Antibody mutations at the amino-terminal region of a Variovorax thioesterase domain-containing protein

This site poses a problem of mixed chemistry. Charged and polar side chains sit among prolines and other nonpolar residues, in short helices and loops that expose backbone. A binder has to cover the nonpolar surface while giving partners to the polar groups it takes away from water.

The target is a thioesterase domain-containing protein from Variovorax: MVMTSDPLMQRFPSSATARLFGQRIIEFDTAKGWVRMSFVATDAFLNPAGSVQGGILGAMLDDTMGPALWLMNGAGSFSATIDLNVSLLAAASPGVLYGEGRVVQLGKTISFLEAHLSDAQGRMLARSTASARMIQPR

The starting binder is an antibody Fv: VH: QVQLQQSGSELVRPGASVKLSCKASGYTFTSYFMHWVKQRPGQGLEWIGTIDPKRGKAYYDEKFKNKATLTVDTSSSTAFMQLSSLTSEDSAVYFCTRFDVSKNDPDQKDYWGQGTLVTVSA VL: QAVVTQESALTTSPGETVTLTCRSSTGAVADRYYVNWVQEKPDHFFTGLIGDMDIRAPGVPARFSGSLIGHKAALTITGAQTEDESVYFCALTFGATDVFGGGTKLTVL

Modelled complex:
Amino acid sequence: MVMTSDPLMQRFPSSATARLFGQRIIEFDTAKGWVRMSFVATDAFLNPAGSVQGGILGAMLDDTMGPALWLMNGAGSFSATIDLNVSLLAAASPGVLYGEGRVVQLGKTISFLEAHLSDAQGRMLARSTASARMIQPR
Amino acid sequence: QVQLQQSGSELVRPGASVKLSCKASGYTFTSYFMHWVKQRPGQGLEWIGTIDPKRGKAYYDEKFKNKATLTVDTSSSTAFMQLSSLTSEDSAVYFCTRFDVSKNDPDQKDYWGQGTLVTVSA
Amino acid sequence: QAVVTQESALTTSPGETVTLTCRSSTGAVADRYYVNWVQEKPDHFFTGLIGDMDIRAPGVPARFSGSLIGHKAALTITGAQTEDESVYFCALTFGATDVFGGGTKLTVL
Repeated sequence: MVMTSDPLMQRFPSSATARLFGQRIIEFDTAKGWVRMSFVATDAFLNPAGSVQGGILGAMLDDTMGPALWLMNGAGSFSATIDLNVSLLAAASPGVLYGEGRVVQLGKTISFLEAHLSDAQGRMLARSTASARMIQPR
Repeated sequence: QVQLQQSGSELVRPGASVKLSCKASGYTFTSYFMHWVKQRPGQGLEWIGTIDPKRGKAYYDEKFKNKATLTVDTSSSTAFMQLSSLTSEDSAVYFCTRFDVSKNDPDQKDYWGQGTLVTVSA
Repeated sequence: QAVVTQESALTTSPGETVTLTCRSSTGAVADRYYVNWVQEKPDHFFTGLIGDMDIRAPGVPARFSGSLIGHKAALTITGAQTEDESVYFCALTFGATDVFGGGTKLTVL
């Protein structure tokens, strides 16, 4: 059963990019380090061909993985992305986009993650892998 | 409806300890952090610490980590705060609160206990 | 640790617009914080007004609004009323940590 309420998710840090993208957590499974969320792609994100810029999808993918790591590691730490490898699979139109992110391996120093983005019809638009440095605040 | 019911006032001597309670009802206790806040007369609010009742993990402001100990009993939906080595500086009203911050929670509302007065006097 | 600063006192009149501010010693409030506003009425009666910068809690009058002004959070009361005379706290949340400002005493004359 996928858990939809957890104290840690209530406290996942705010960010300017999450606000810009309209990030909204939909569901998550804390034992598996998995999250599903939505973003809103606006006309402000379009490239000259009228599709959402690929770099913006990459940023949304990065934002998808943070909460997954937070849920597995807890409120006493943060992470910094070391690398983000993105495959852009299909053109994205303005509208609601859905991210799913998962911790592949939780390490004390380095963690590994993956994510993908889909449109409202379930078509996969982009996917990524990432590694992140675990940072222990004071 | 959500309710946080705190234990009654305490009159204690310097050097003693006191354990305050906060019983939650009307929601799933393990789904939200529980926070503890201190208010001395004529002063603002001080955050003491926060406990994750699902995991039993507590987080403290640096000023309080050797003063306060936060625990929970999930079977009774009750949060506890023990204050140790009491001094006159600890005389205050103490609140528990479910201080929601997530915009993804449609019940975006803070809930506060009624407060527990602790008086430390010789 | 962050220090959260609010005006200690403000005076306004019924019908006027007043803005309370909240800033962090560690930088812009919107960078990493959830911003909340809480009203204290007499006898330690606390009521949440605004969560997550600008989301009005259920039952809070529309005259209360939250916003970002530069690097500060702001609580604006448009058309202040005499019952708005209270102490107003902002709280900045980062993960498990909450930091309260010293509170602004609002007087409505």

Numbering runs sequentially along each chain, without an antibody numbering scheme. All structures are computed, and each change in binding reflects how a prediction model rates that variant's interface, with nothing measured.

At the start, heavy-chain Lys54 and Arg55 form salt bridges with target Asp6, while heavy-chain Phe33 lies against target Pro7, Leu8 and Arg11. Light-chain Asp98 pairs with that arginine, and light-chain Tyr34 covers target Phe12 to Ser14. Each design is compared with the baseline, the best design up to that point.

Design 1. Heavy-chain Y32H leaves computed binding about where it was. In CDR-H1, Tyr32 rests against target Gln10, whereas the smaller histidine only grazes Gln10 and Pro7. Heavy-chain Asn104 also loses touch with target Ile25. Neither contact appears decisive, and the starting design remains the baseline.

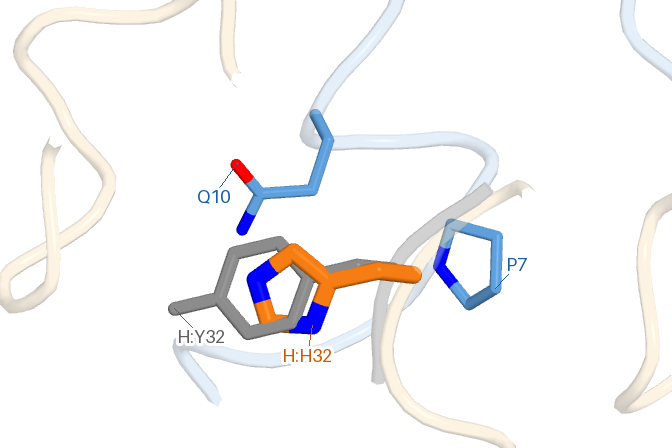
Heavy-chain Y32H beside target Pro7 and Gln10, with the old side chain gray, the new one orange and target residues blue. In every panel, a dashed line is a polar contact in that particular model; only those that persist from model to model count as bonds in the text.

Design 2. Heavy-chain S102F/light-chain A96I comes out level in the prediction. Phe102 in CDR-H3 leans on target Gln10 as the serine does. In CDR-L3, Ile96 turns the alanine's glancing contacts with target Arg11 and Ala75 into real packing, and adds a backbone hydrogen bond to Arg11. The heavy-chain Asn104 contact with target Ile25 again disappears. The extra bulk fits but brings no net gain, so neither mutation is kept.

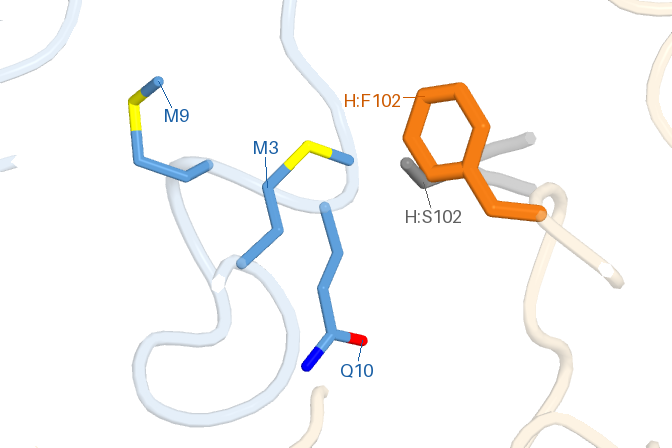
Heavy-chain S102F with target Met3, Met9 and Gln10.

Design 3. Heavy-chain D100F/light-chain R32F is favored by the calculation. Position 100 in CDR-H3 has no lasting target contact before or after, and position 32 in CDR-L1 only brushes target Ser14 either way. Elsewhere, heavy-chain Ser31 gains a hydrogen bond to the backbone of target Ser5, light-chain Tyr34 packs against target Arg11, and light-chain Ala96 meets target Ala75, while heavy-chain Asn104 leaves target Ile25. Exchanging charges for aromatic rings may reseat the loops, though neither mutation can be credited alone. Both enter the new baseline.

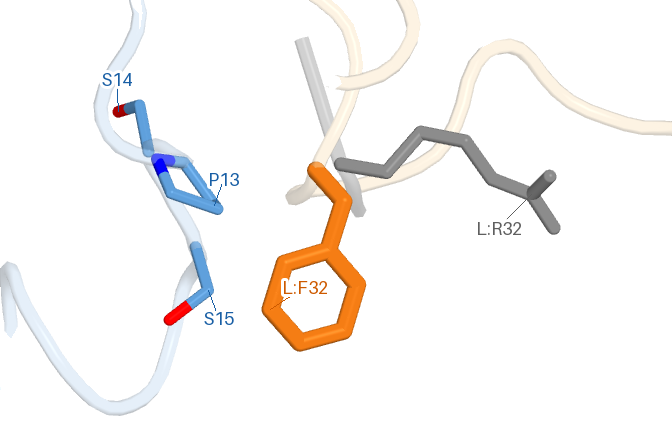
Light-chain R32F with target Pro13, Ser14 and Ser15.

Design 4. With heavy-chain S31T, computed binding hardly moves. Threonine keeps the CDR-H1 serine's packing against target Ser5 but loses its hydrogen bond to that residue's backbone, despite also having a hydroxyl. The bond seems dispensable, and the baseline keeps Ser31.

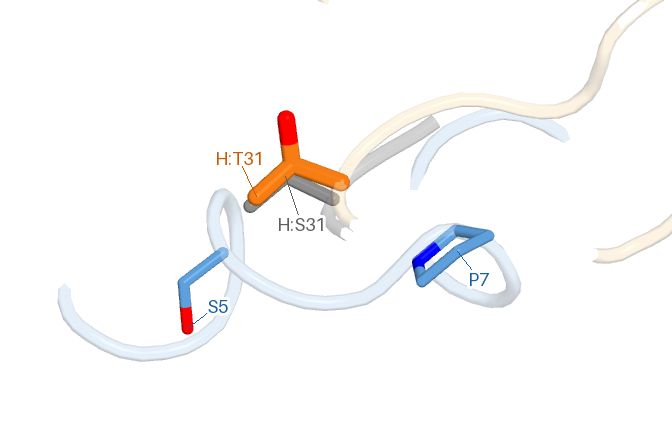
Heavy-chain S31T near target Ser5 and Pro7.

Design 5. The calculation is indifferent to light-chain D31T/F32L. Neither aspartate nor threonine at CDR-L1 position 31 engages the target, and Leu32 gives up the phenylalanine's faint touch on target Ser14. Light-chain Thr97 loses a backbone hydrogen bond to target Arg11. Position 32 apparently does not need a ring, but the baseline stands.

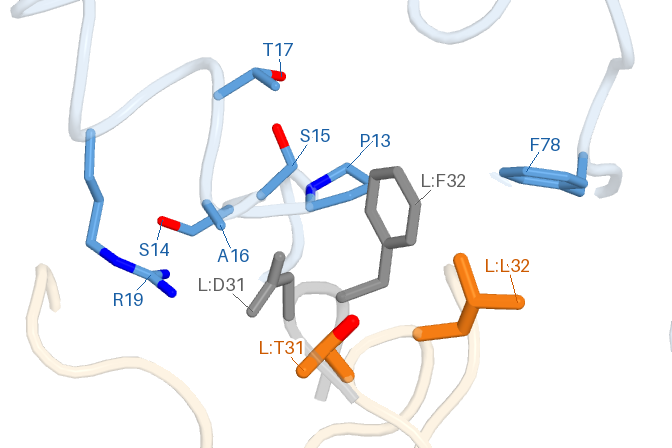
Light-chain D31T/F32L with target Pro13 to Thr17, Arg19 and Phe78.

Design 6. Heavy-chain Y32H/light-chain T93S ties with the baseline in the prediction. This time His32 packs against target Gln10 as the tyrosine does, and Ser93 in CDR-L3 skims target Arg11 like the threonine. The hydrogen bonds from heavy-chain Ser31 to target Ser5 and from light-chain Thr97 to target Arg11 drop out at no evident cost. These conservative mutations are set aside.

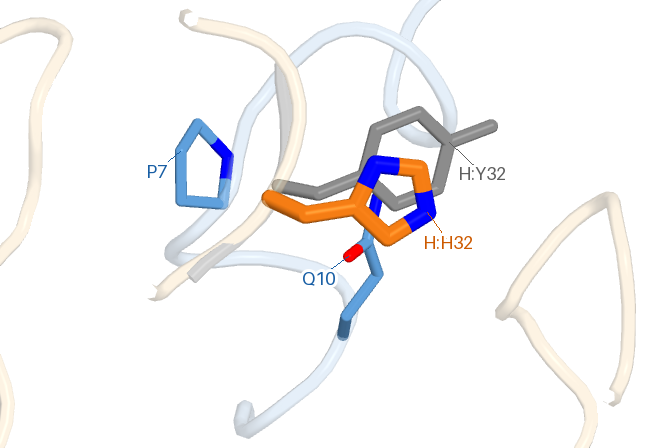
Heavy-chain Y32H alongside target Pro7 and Gln10.

Design 7. Heavy-chain Y59Q makes no clear difference to computed binding. Tyr59 in CDR-H2 lies on target Ala75 and Gly76 and hydrogen-bonds to the Ala75 backbone, while glutamine merely grazes that loop. Light-chain Tyr34 also releases target Ser14, and light-chain Thr97 its bond to target Arg11. The tyrosine stays, although its contacts look less important than their geometry suggests.

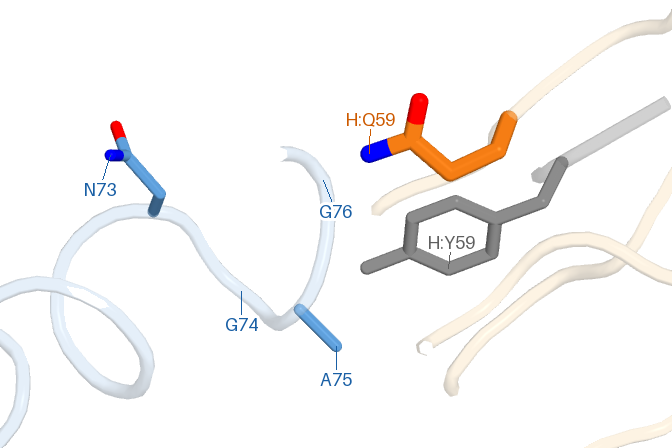
Heavy-chain Y59Q beside target Asn73, Gly74, Ala75 and Gly76.

Design 8. Heavy-chain D52N comes out behind in the prediction. Both side chains pack against target Pro7 from CDR-H2, so the main chemical difference is the lost charge. Heavy-chain Tyr59 lets go of target Ala75 and Gly76, and light-chain Phe94 gains target Pro137. Since design 7 tolerates losing the tyrosine's contacts, these shifts are an incomplete explanation. The carboxylate may help organize the loop carrying heavy-chain Lys54 and Arg55, and Asp52 is retained.

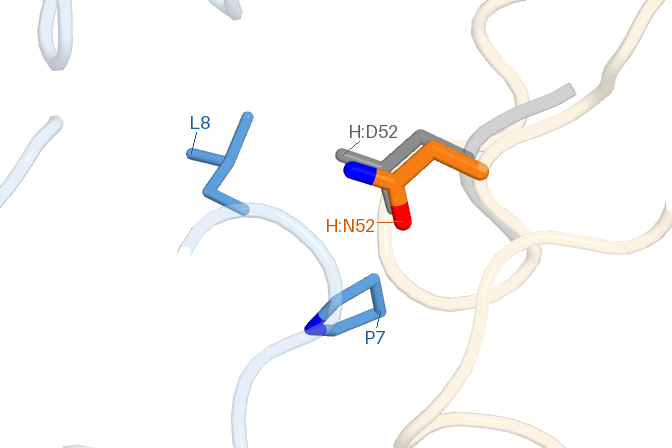
Heavy-chain D52N with target Pro7 and Leu8.

Design 9. Computed binding holds steady with heavy-chain Y32L. Leucine takes over the packing against target Gln10, and heavy-chain Asp105 gains a hydrogen bond to that glutamine. Heavy-chain Ser31 loses its bond to target Ser5, and heavy-chain Tyr59 slips off target Gly76. With tyrosine, histidine and leucine all comparable, position 32 seems undemanding. The baseline is unchanged.

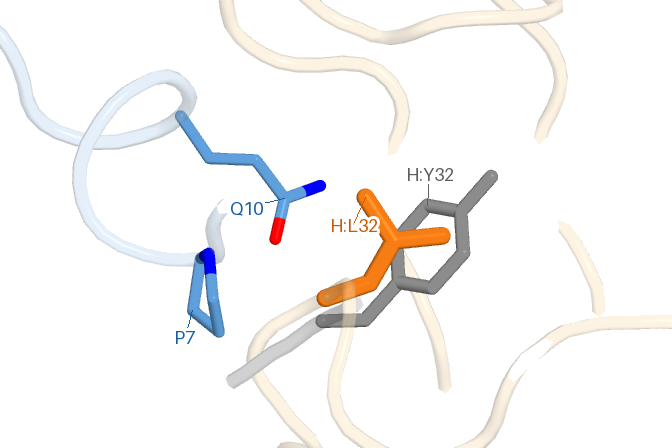
Heavy-chain Y32L next to target Pro7 and Gln10.

Design 10. Heavy-chain Y59I/light-chain Y33N is disfavored by the calculation. Ile59 makes none of the tyrosine's contacts with target Ala75 and Gly76, and Asn33 in CDR-L1 loses a marginal contact with target Ser14. Light-chain Phe94 leaves target Phe78 and light-chain Thr97 loses its bond to target Arg11, although light-chain Asp31 and Tyr34 gain contacts with target Arg19 and Ser14, respectively. The cost could come from the branched isoleucine, the missing light-chain ring, or both. Both tyrosines stay.

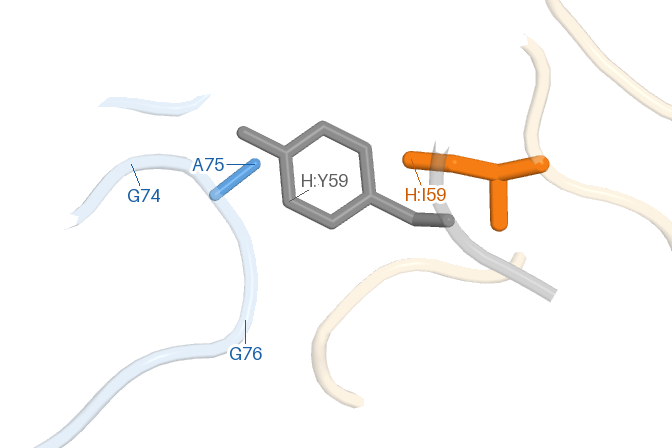
Heavy-chain Y59I with target Gly74, Ala75 and Gly76.

Design 11. Light-chain F32M finishes even with the baseline in the prediction. Methionine lacks the ring's slight contact with target Ser14. Heavy-chain Val101 gains packing against target Arg11, while light-chain Thr97 loses its bond there. As in design 5, another nonpolar residue serves about as well at this peripheral position, and Phe32 remains.

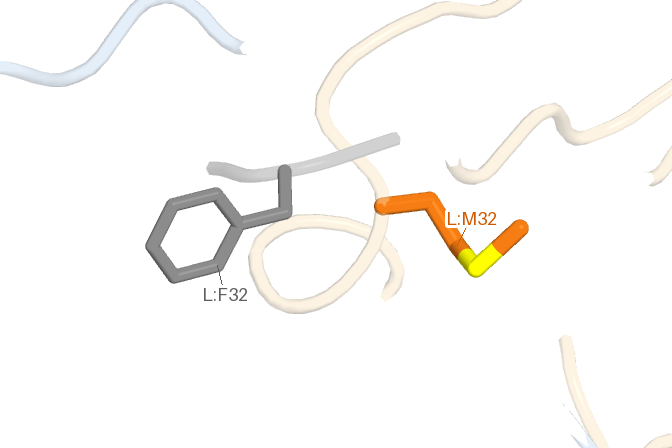
Light-chain F32M, with the old binder laid onto the new pose and no target residue close enough to draw.

Design 12. Light-chain T97W is neither favored nor disfavored by the calculation. The CDR-L3 backbone bond to target Arg11 gives way to tryptophan packing against target Gly76 and Pro137, and heavy-chain His35 now presses on Arg11. There is room for a large ring, but it seems only to trade one interaction for another. It is not carried forward.

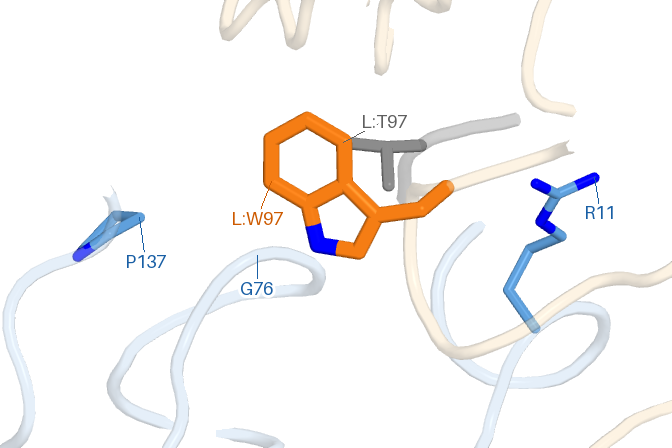
Light-chain T97W with target Arg11, Gly76 and Pro137.

Design 13. For heavy-chain Y59E/light-chain Y34E, computed binding is essentially unchanged. Glu59 only brushes target Asn73 and Gly76. In CDR-L1, Tyr34 packs against target Arg11, Phe12 and Ser14 and bonds to the Phe12 backbone, whereas Glu34 just skims Pro13 and Ser14. New contacts may compensate: heavy-chain Val101 meets target Arg11, and light-chain Gln1 and Phe32 meet target Arg138 and Phe78. The contacts do not fully explain such tolerance, and the baseline stands.

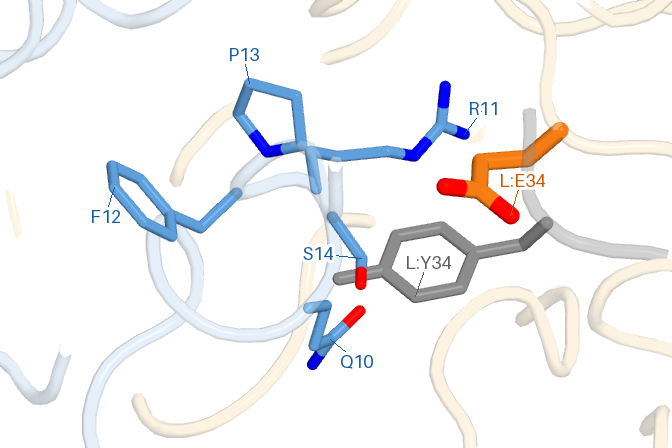
Light-chain Y34E beside target Gln10 through Ser14.

Design 14. Computed binding goes up with light-chain D54G. Neither residue at this CDR-L2 position holds a target contact, so the effect is presumably indirect. Heavy-chain Ser102 gains a hydrogen bond to the backbone of target Met9, light-chain Ala30 bonds through its own backbone to target Arg19, and light-chain Tyr33 settles onto target Ser14. Heavy-chain Tyr59 leaves target Gly76. Removing a charge or freeing the backbone may let neighboring loops fit better. Gly54 joins the baseline.

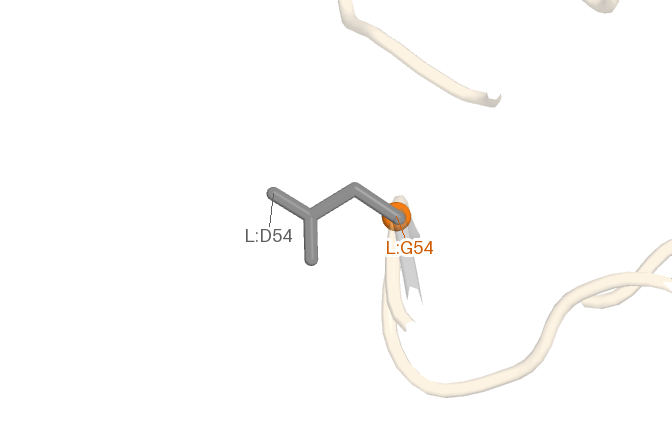
Light-chain D54G, with the old binder laid onto the new pose and no target residue near enough to show.

Design 15. Heavy-chain K103Y falls behind in the prediction. Lys103 in CDR-H3 hydrogen-bonds to the backbone of target Gln23. Tyrosine also bonds to Gln23 and packs against target Ser14, but light-chain Tyr33 moves off Ser14 and meets target Phe78. Light-chain Ala30 and Ala96 lose target Arg19 and Ala75, respectively. A rigid ring may disturb the light chain's fit where a flexible lysine does not, and the lysine stays.

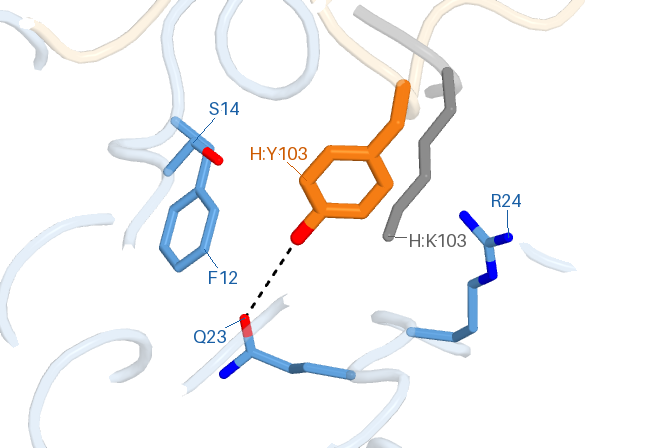
Heavy-chain K103Y with target Phe12, Ser14, Gln23 and Arg24.

Design 16. Computed binding goes down with heavy-chain F99L. In this pose, neither side chain touches the target consistently, yet heavy-chain Ser102 loses its bond to the backbone of target Met9. Phe99 sits at the base of CDR-H3 and plausibly supports the loop in a way the smaller leucine cannot. It is retained.

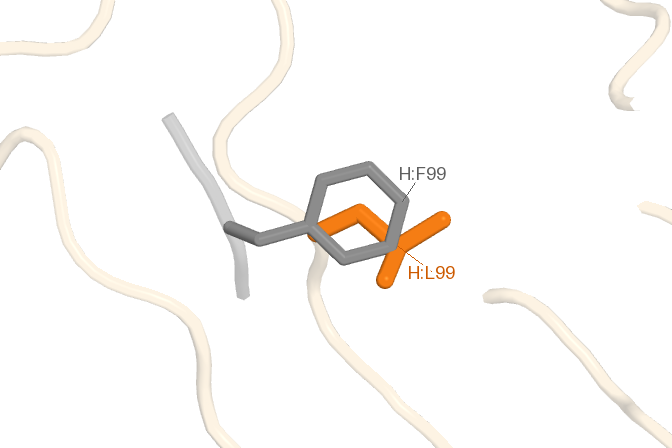
Heavy-chain F99L, with no target residue close enough to draw.

Design 17. The calculation disfavors heavy-chain V101N/K103Y. Asn101 grazes target Gln10 and Arg11 just as valine does, while Tyr103 forfeits the lysine's backbone bond to target Gln23 and only brushes Gln23 and Ser14. Heavy-chain Phe33 gains target Leu8, but heavy-chain Ser31 loses its bond to target Ser5 and light-chain Tyr33 again leaves target Ser14. K103Y is unfavorable alone, so it may account for the result, and Asn101 does not rescue it. Neither is kept.

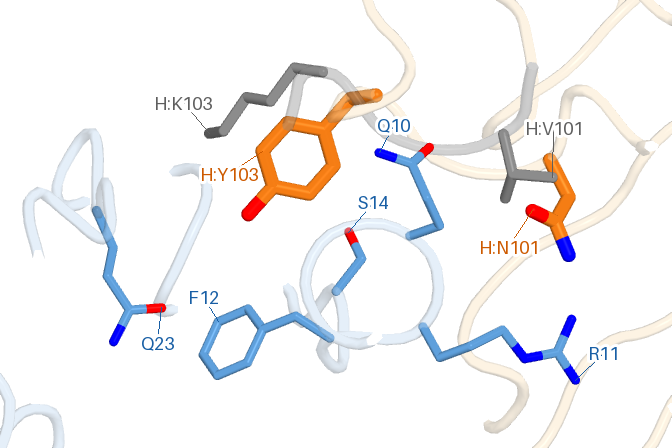
Heavy-chain V101N/K103Y with target Gln10, Arg11, Phe12, Ser14 and Gln23.

The best overall is design 14, which carries heavy-chain D100F and light-chain R32F/D54G. It comes out ahead of the start in the prediction, and its modelled interface is moderately confident.

Its sequence is: VH: QVQLQQSGSELVRPGASVKLSCKASGYTFTSYFMHWVKQRPGQGLEWIGTIDPKRGKAYYDEKFKNKATLTVDTSSSTAFMQLSSLTSEDSAVYFCTRFFVSKNDPDQKDYWGQGTLVTVSA VL: QAVVTQESALTTSPGETVTLTCRSSTGAVADFYYVNWVQEKPDHFFTGLIGDMGIRAPGVPARFSGSLIGHKAALTITGAQTEDESVYFCALTFGATDVFGGGTKLTVL

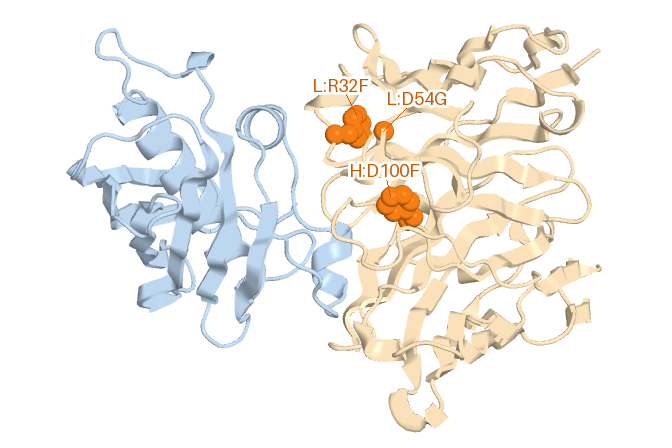
The final complex, with the target pale blue, the binder pale orange and side chains that differ from the start as orange spheres.

The predictions favor a binder that grips the target from Ser5 to Ser14 with matched chemistry. Positive heavy-chain Lys54 and Arg55 meet target Asp6, negative light-chain Asp98 meets target Arg11, and the ring of heavy-chain Phe33 covers target Pro7 and Arg11. These binder residues are never mutated, so their importance is inferred from the structures. Light-chain Tyr33 lies on target Pro13 and Ser14, and heavy-chain Ser102 bonds to the target Met9 backbone.

The mutations argue for keeping an acid at heavy-chain 52, an aromatic ring at heavy-chain 99 and a flexible lysine at heavy-chain 103. Heavy-chain 31 and 32 and light-chain 97 are more permissive. The predicted gains come from replacing charged residues with little or no target contact: glycine at light-chain 54, and phenylalanines at heavy-chain 100 and light-chain 32 as a pair. The calculation disfavors heavy-chain D52N, F99L and K103Y, as well as heavy-chain Y59I/light-chain Y33N together, and it gives no reward for extra bulk at the rim merely because it adds contact.